This site on a polymerase nucleotidyl transferase domain-containing protein posed a problem of mixed chemistry. Exposed aromatic rings lay among arginines and carboxylates, so a binder had to cover greasy surface without stranding the charges beside it. The binder was a nanobody, and all structures and outcomes here were computed predictions, untested at the bench.

Target sequence: MAMTEEGLIEEAGRRLTAAAPDADIILFGSRARGEARPDSDLDLLVIEPDFARRGEEYGRLRKELRGLDVAIDLVIYRRREAEEWGDVPGSFLNRVLGEGRVLAGT

Starting nanobody: QVQLVESGGGLVQPGGSLRLSCAASGFSFGLYSLYSMGWFRQAPGQGLEAVAAISDDGSSTYYADSVKGRFTISRDNSKNTLYLQMNSLRAEDTAVYYCAASPGPFGTNPSDYAYWGQGTLVTVSS

The predicted pose of the binder on its target:
């Protein structure tokens, strides 16, 4: 059964929250701007309090998103990195915080 | 499967130049442009050293002090490719050079990079 766009967004958010319950989860890119095409990627930013190794954490979260019928772009930041980069004009995080929709957060 | 493949290594005399390329494949359409990229190197018997890094859109870069002014990192997101232009090469630049991709900000810590190439050998010798 193919999910709706909103159903895919909601399910991705649910899986990431289950795997990283203290994270902020932010939708960005074309779907957050309302410019998405049916084949657009699902662009997700995860901000966690901390993690030891970004590469391993990325793999852990990526695994939880397997099976969704959409191409998923996943980017992860530690909270201190998000605080450091969020106000830097031109940075990725500055761009995302300007356009993103919060799917989950504490 | 995401794969990073380096090329352009070889034997060069001191003072010479090489251009390394890193071809990325297996990213979902458009995904490469979201990753920060870096070049690391490892000389025999040494740990990994960060050489240069570049933000997802190319607007920010990092260079190790030992390569500043001699090396230039760049990327072409339309071709899913990362480059390292290496000029004024020295014997101490001899190493295996690795391309790496970070799903977050670039940095000098290898553990923050999720994807790694197999490496390409650069030998600078008379």
């Amino acid at each position: 059964m193919a999910m709706t766009e909103e159903g895919l967004i909601e399910e991705a958010g649910r899986r990431l929250t289950a795997a990283a319950p203290d994270a902020d989860i932010i939708l960005f890119g074309s779907r957050a701007r309302g410019e998405a095409r049916p084949d657009s990627d699902l662009d997700l930013l995860v901000i966690e309090p901390d993690f030891a190794r970004r590469g391993e954490e990325y793999g852990r979260l990526r695994k939880e998103l397997r099976g969704l019928d959409v191409a998923i772009d996943l980017v992860i930041y530690r909270r201190r990195e998000a605080e450091e980069w969020g106000d830097v004009p031109g940075s990725f995080l500055n761009r995302v915080l300007g356009e993103g929709r919060v799917l989950a957060g504490t | 499967q995401v794969q990073l493949v380096e090329s352009g290594g070889g034997l060069v005399q001191p003072g010479g130049s090489l251009r390394l390329s890193c071809a990325a494949s297996g990213f979902s359409f458009g995904l490469y442009s979201l990753y920060s990229m870096g070049w690391f190197r490892q000389a025999p018997g040494q740990g990994l050293e960060a050489v240069a890094a570049i933000s997802d859109d190319g607007s920010s870069t990092y260079y190790a002090d030992s390569v500043k002014g001699r090396f230039t990192i760049s990327r072409d997101n339309s071709k899913n490719t990362l480059y390292l232009q290496m000029n004024s090469l020295r014997a101490e630049d001899t190493a295996v050079y690795y391309c790496a991709a970070s799903p977050g900000p670039f940095g000098t810590n290898p553990s923050d990079y999720a994807y790694w190439g197999q490496g390409t050998l650069v030998t600078v010798s008379s």

Numbering runs sequentially along each chain, without an antibody scheme. Each substitution was made in the current lead, initially the starting nanobody.

## Asparagine at 104

With asparagine in place of Gly104, the nanobody was predicted to be a far inferior binder. This CDR3 glycine had only grazed target Arg54, Val75, Ile76 and Tyr77, yet the new design could not be docked reliably. The loop may have needed glycine's small size or backbone freedom.

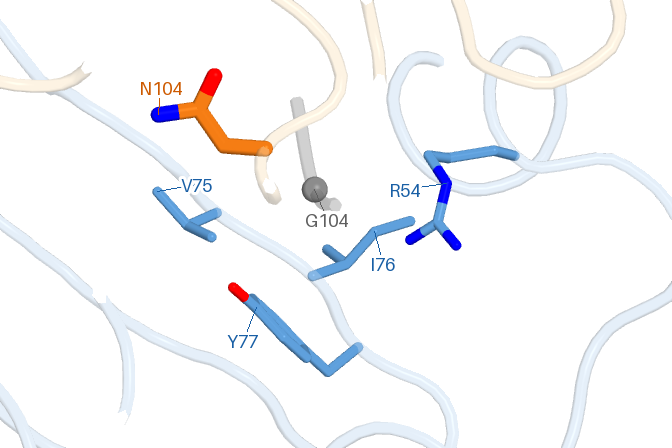
Asparagine (orange) in place of Gly104 (gray), with target Arg54, Val75, Ile76 and Tyr77 in blue. Only one of the repeated predictions is pictured each time, with dashes for its possible hydrogen bonds; the text goes by what most predictions agree on, which may be fewer bonds.

## Tryptophan at 56

For predicted binding, tryptophan in place of Asp56 was severely detrimental. The CDR2 aspartate had rested against target Phe92 and formed a salt bridge with Arg95. With the indole, perhaps too bulky here, no convincing complex emerged.

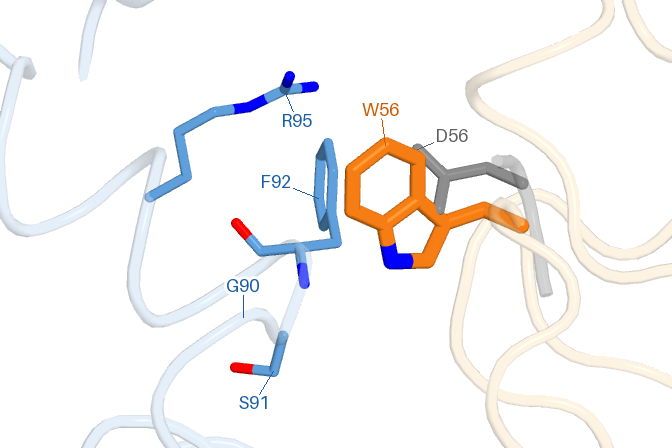
Tryptophan in place of Asp56, near target Phe92 and Arg95.

## Alanine at 105

Alanine in place of Pro105 was a probable impairment, and a large one. The CDR3 proline had nestled among target Arg54, Tyr77, Glu81 and Trp85. Alanine offered less surface and less backbone restraint, and the binding mode became uncertain.

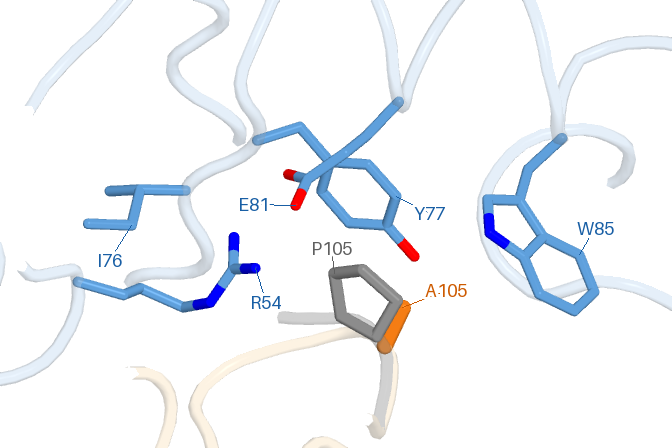
Alanine in place of Pro105, overlaid on the lead's pose beside target Tyr77 and Trp85.

## Leucine at 105

Leucine was tried in place of Pro105, and modelled binding dropped steeply. It had more hydrocarbon than alanine to offer target Tyr77 and Trp85, yet gave no dependable complex, suggesting that greasiness alone was insufficient.

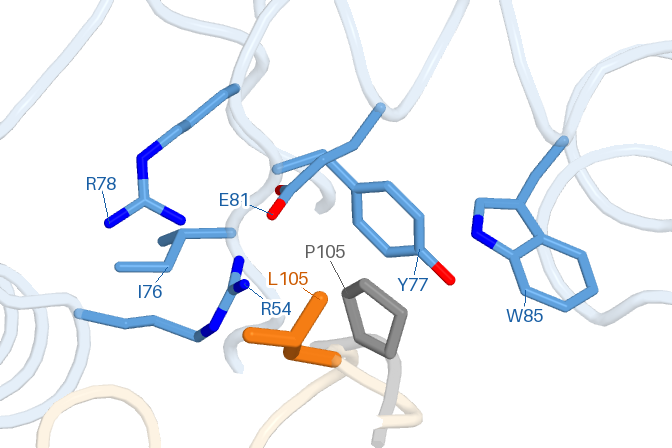
Leucine in place of Pro105, overlaid on the lead's pose near target Tyr77, Glu81 and Trp85.

## Methionine at 105

Methionine in place of Pro105 badly hurt predicted binding. Even this pliable side chain found no settled fit where proline had met the target's aromatics, which pointed to the importance of the ring's shape or stiffness.

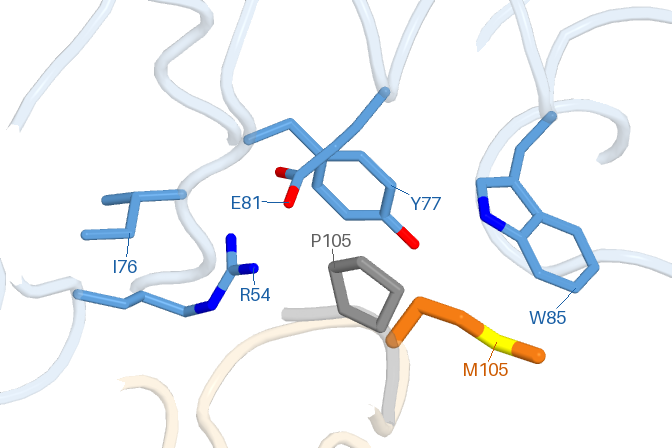
Methionine in place of Pro105, superimposed on the lead beside target Arg54, Tyr77 and Trp85.

## Glutamate at 104

With glutamate in place of Gly104, the design was expected to bind far worse. Its placement was unresolved, but a carboxylate was plausibly hard to accommodate where glycine had skimmed the target strand from Val75 to Tyr77.

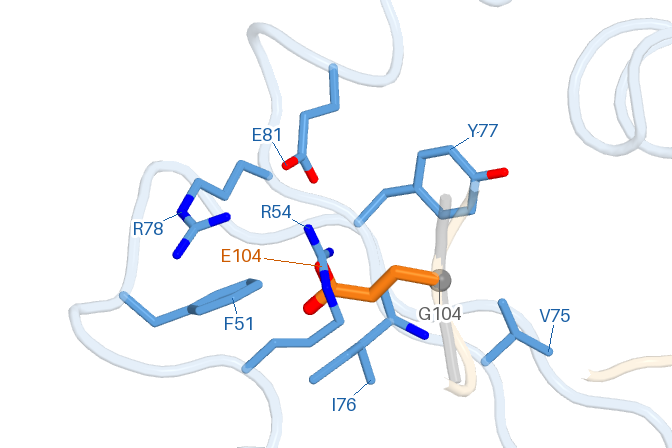
Glutamate in place of Gly104, overlaid on the lead's pose near target Arg54, Ile76 and Tyr77.

## Glutamine at 112

Glutamine in place of Asp112 was highly detrimental to computed binding. The CDR3 aspartate had paired with target Arg54 and Arg78, despite the like charge of Glu81 nearby. The neutral amide yielded no credible complex, so those salt bridges probably outweighed the repulsion.

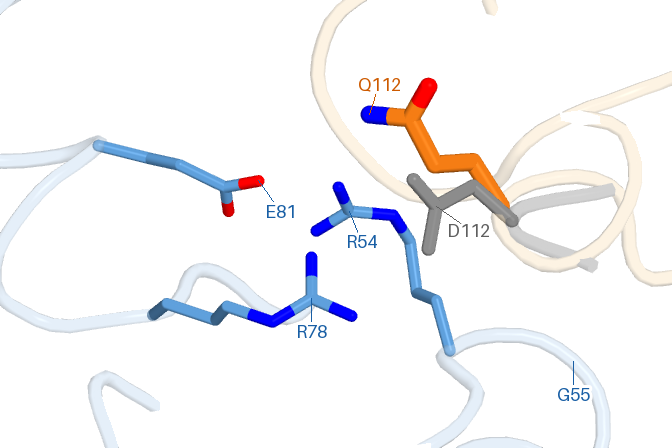
Glutamine in place of Asp112, superimposed on the lead beside target Arg54, Arg78 and Glu81.

## Tyrosine at 105

Tyrosine in place of Pro105 registered as a likely major impairment. No trustworthy arrangement replaced proline's contacts with target Tyr77 and Trp85. Small, aliphatic and aromatic replacements had now fared alike, consistent with a need for proline itself.

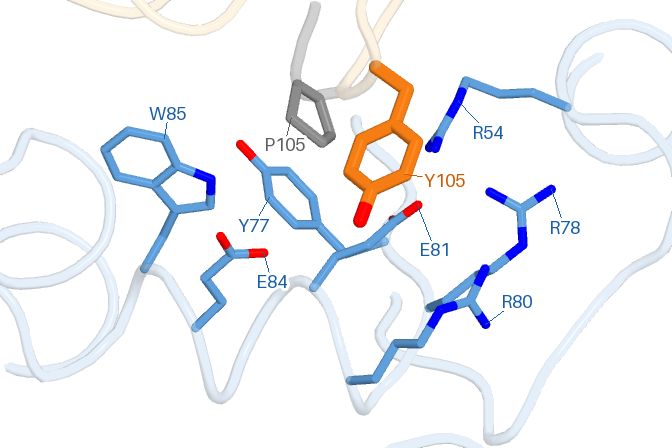
Tyrosine in place of Pro105, among target Arg54, Tyr77, Glu81 and Trp85.

## Lysine at 56

When lysine was tried in place of Asp56, binding fell sharply in the model. The docking became ambiguous, possibly because target Arg95 now faced a positive charge instead of a salt-bridge partner.

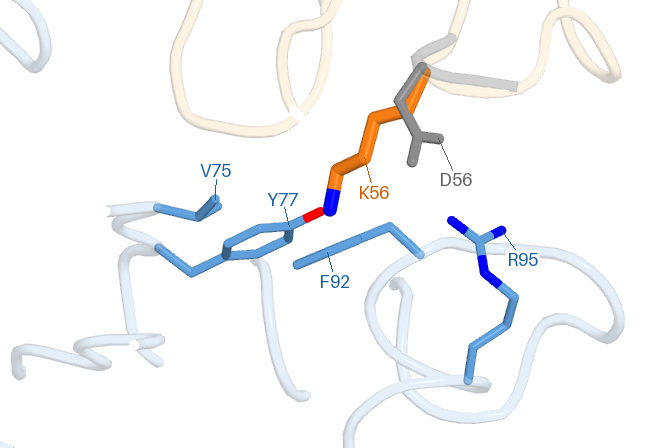
Lysine in place of Asp56, overlaid on the lead's pose near target Phe92 and Arg95.

## Valine at 115

Valine in place of Tyr115 greatly hurt modelled binding. This CDR3 tyrosine had both leaned on target Tyr58 and hydrogen-bonded to it. Valine lacked the hydroxyl and presumably the reach, and the complex was left ill-defined.

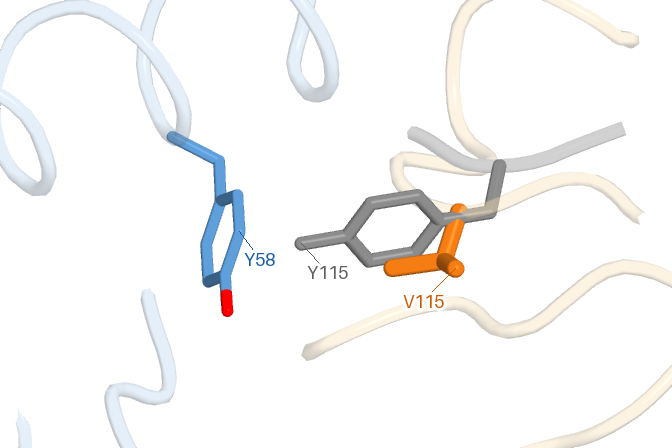
Valine in place of Tyr115, with target Tyr58.

## Arginine at 111

With arginine in place of Ser111, the prediction was for a much poorer binder. The CDR3 serine had touched target Arg53 and made backbone-to-backbone hydrogen bonds with Arg54 and Gly55. No clear binding mode survived, perhaps because a long cation sat badly beside Arg53.

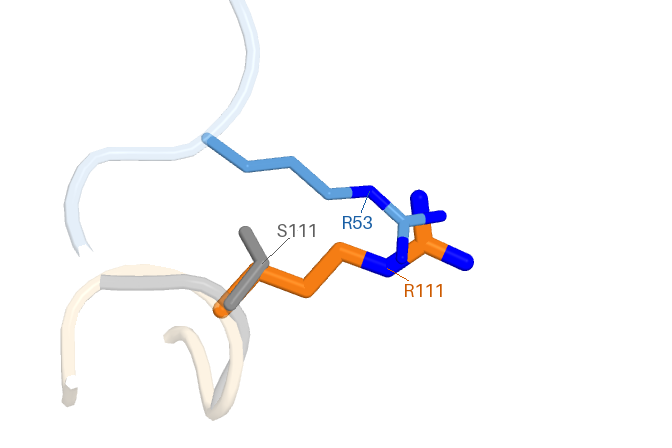
Arginine in place of Ser111, superimposed on the lead beside target Arg53.

## Arginine at 104

For expected binding, arginine in place of Gly104 was very damaging. Glycine's light touch on the target strand again gave way to an uncertain complex. Neutral, acidic and basic replacements had all failed, implicating space or backbone geometry more than charge.

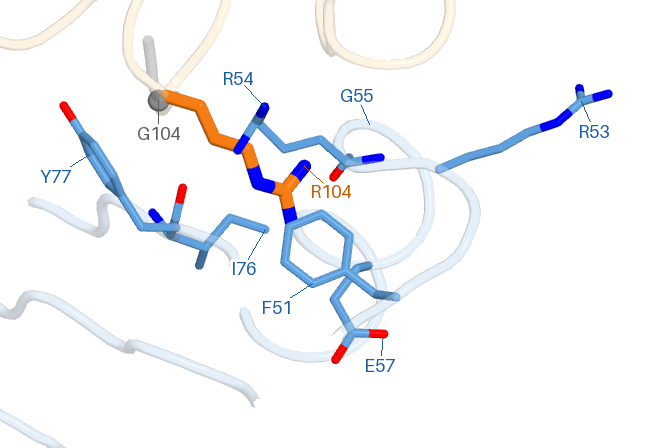
Arginine in place of Gly104, overlaid on the lead's pose near target Arg54, Ile76 and Tyr77.

## Alanine at 113

Alanine in place of Tyr113 was a probable severe impairment. The nanobody could no longer be placed with confidence, although this CDR3 tyrosine had merely brushed target Gly55. Direct contacts did not explain the result.

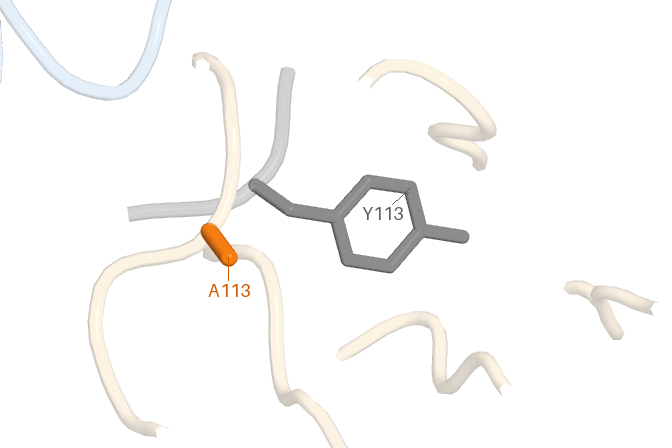
Alanine in place of Tyr113, with no target residue near enough to draw.

## Aspartate at 111

Aspartate was tried in place of Ser111, and predicted binding dropped. It kept the contact with target Arg53 and added a salt bridge there, but the backbone hydrogen bond to Arg54 disappeared while that to Gly55 remained. The ion pair apparently could not repay the disturbed backbone pairing.

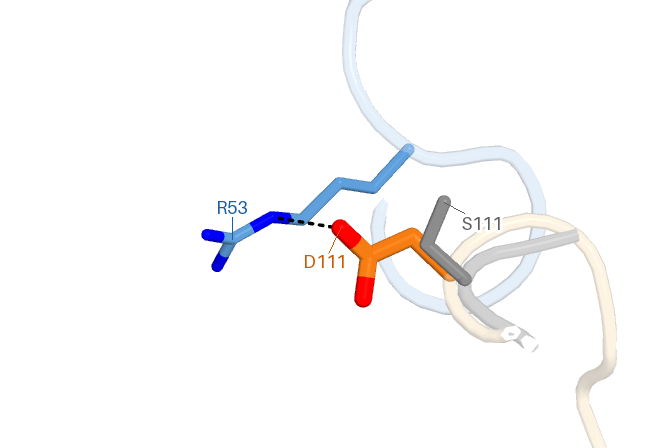
Aspartate in place of Ser111, beside target Arg53.

## Glutamate at 102

Glutamate in place of Ser102 hurt computed binding severely. The CDR3 serine had made only glancing contact with target Arg54. Despite its complementary charge, glutamate gave no reliable docking, for reasons the contacts left unclear.

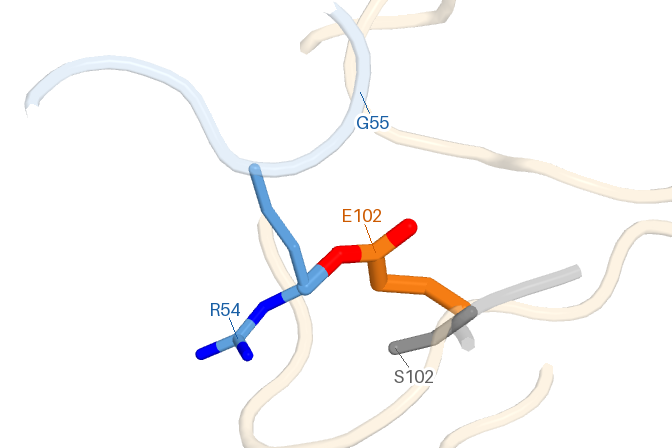
Glutamate in place of Ser102, near target Arg54 and Gly55.

## Tyrosine at 34

With tyrosine in place of Leu34, the design was predicted to be a far superior binder and became the current lead. The CDR1 leucine had lain against target Phe28 and Asp73, whereas tyrosine spanned Phe28 and Phe92. Bridging these aromatics plausibly drove the gain. Elsewhere, binder Ser28 acquired a hydrogen bond to target Asp41, and binder Asp57 lost its salt bridge to target Arg95.

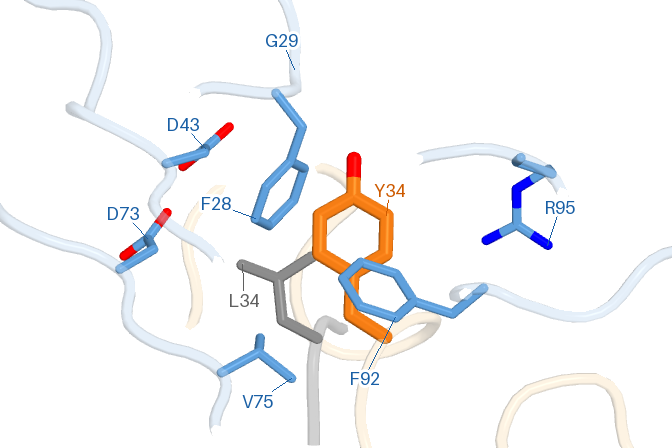
Tyrosine in place of Leu34, among target Phe28, Asp43, Asp73 and Phe92.

## Asparagine at 113

For modelled binding, asparagine in place of Tyr113 was detrimental, and it was not kept. Either residue scarcely reached target Gly55, but other contacts suffered. Binder Asp56 came away from target Phe92, while target Arg54 lost its packing with binder Pro105 and the hydrogen bond from its backbone to binder Asp112. Tyr113 may therefore have braced the loops, which would also fit the alanine result.

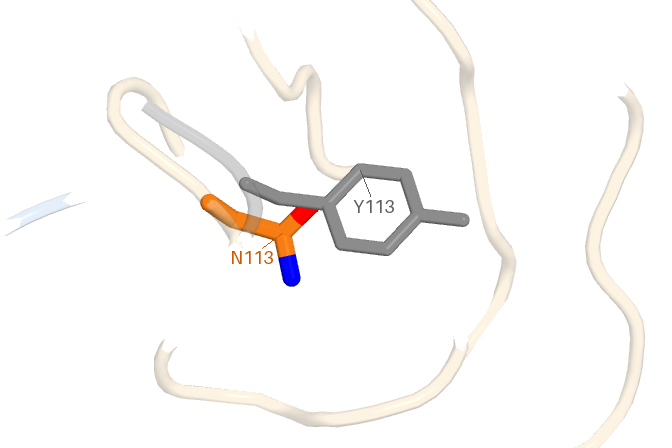
Asparagine in place of Tyr113, with no target residue within drawing range.

## Tryptophan at 35

Tryptophan in place of Tyr35 was a probable improvement and joined Tyr34 in the current lead. The CDR1 tyrosine had hydrogen-bonded to target Tyr58, and the indole packed against it instead, its broader face perhaps suiting that ring better. Binder Tyr115 also gave up its hydrogen bond to Tyr58, while binder Asp57 recovered its salt bridge with target Arg95.

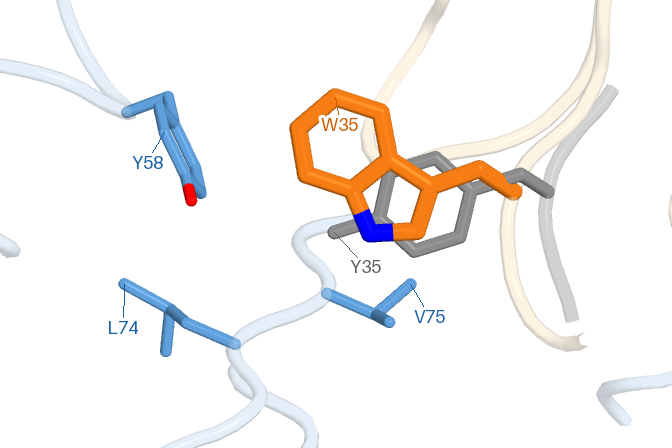
Tryptophan in place of Tyr35, near target Tyr58, Leu74 and Val75.

## Glutamine at 56

Glutamine was tried in place of Asp56, and binding rose in the model, making this the current lead. It stayed against target Phe92 and traded the Arg95 salt bridge for a hydrogen bond to target Tyr77. With binder Asp57 still paired to Arg95, the charge at 56 seemed dispensable. Glutamine also avoided tryptophan's bulk and lysine's charge, though those had been tested in the starting nanobody.

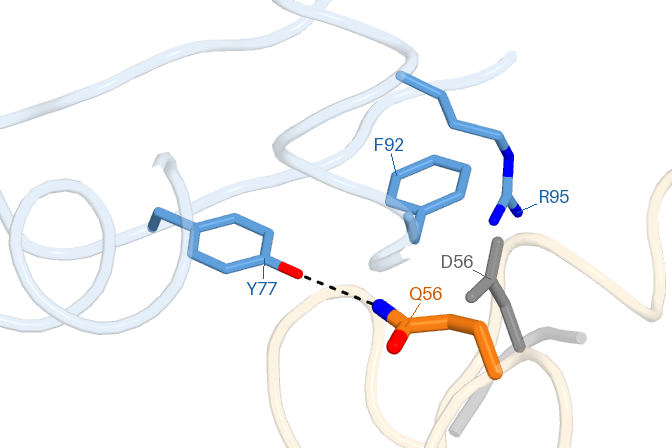
Glutamine in place of Asp56, with target Tyr77, Phe92 and Arg95.

## What the predictions favored

The best design carried Tyr34, Trp35 and Gln56, and was predicted to bind far better than the start.

Final nanobody: QVQLVESGGGLVQPGGSLRLSCAASGFSFGLYSYWSMGWFRQAPGQGLEAVAAISQDGSSTYYADSVKGRFTISRDNSKNTLYLQMNSLRAEDTAVYYCAASPGPFGTNPSDYAYWGQGTLVTVSS

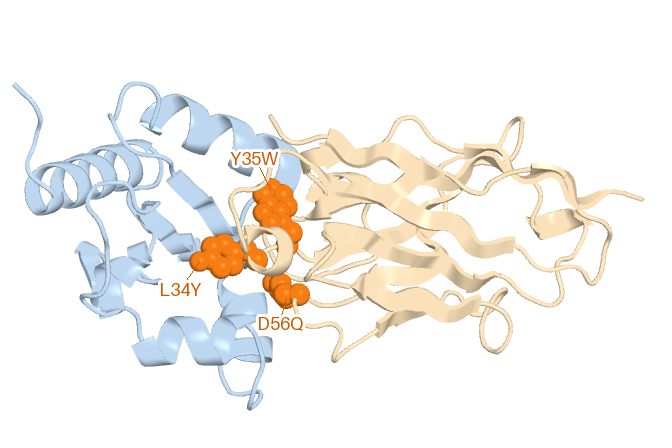
The final complex, with the target pale blue, the binder pale orange and the substituted side chains as orange spheres.

The predictions favored leaving CDR3 intact, since every substitution tried there lost ground. Binder Pro103 and Ser111 hydrogen-bonded through their backbones to the target's. The loop appeared to need glycine at 104, proline at 105, a carboxylate at 112 for target Arg54 and Arg78, a supporting tyrosine at 113 and an aromatic at 115 against target Tyr58.

In CDR1 they favored large aromatics. Trp35 covered target Tyr58, while Tyr34 spanned target Phe28 and Phe92 and, in the final complex, also met Asp73 and Val75 and hydrogen-bonded to Asp43. In CDR2 they preferred a neutral amide at 56 for target Tyr77, with binder Asp57 answering target Arg95. They argued against great bulk or positive charge at 56, charged residues at 102 or 111, and treating a lightly contacting loop residue as free to change.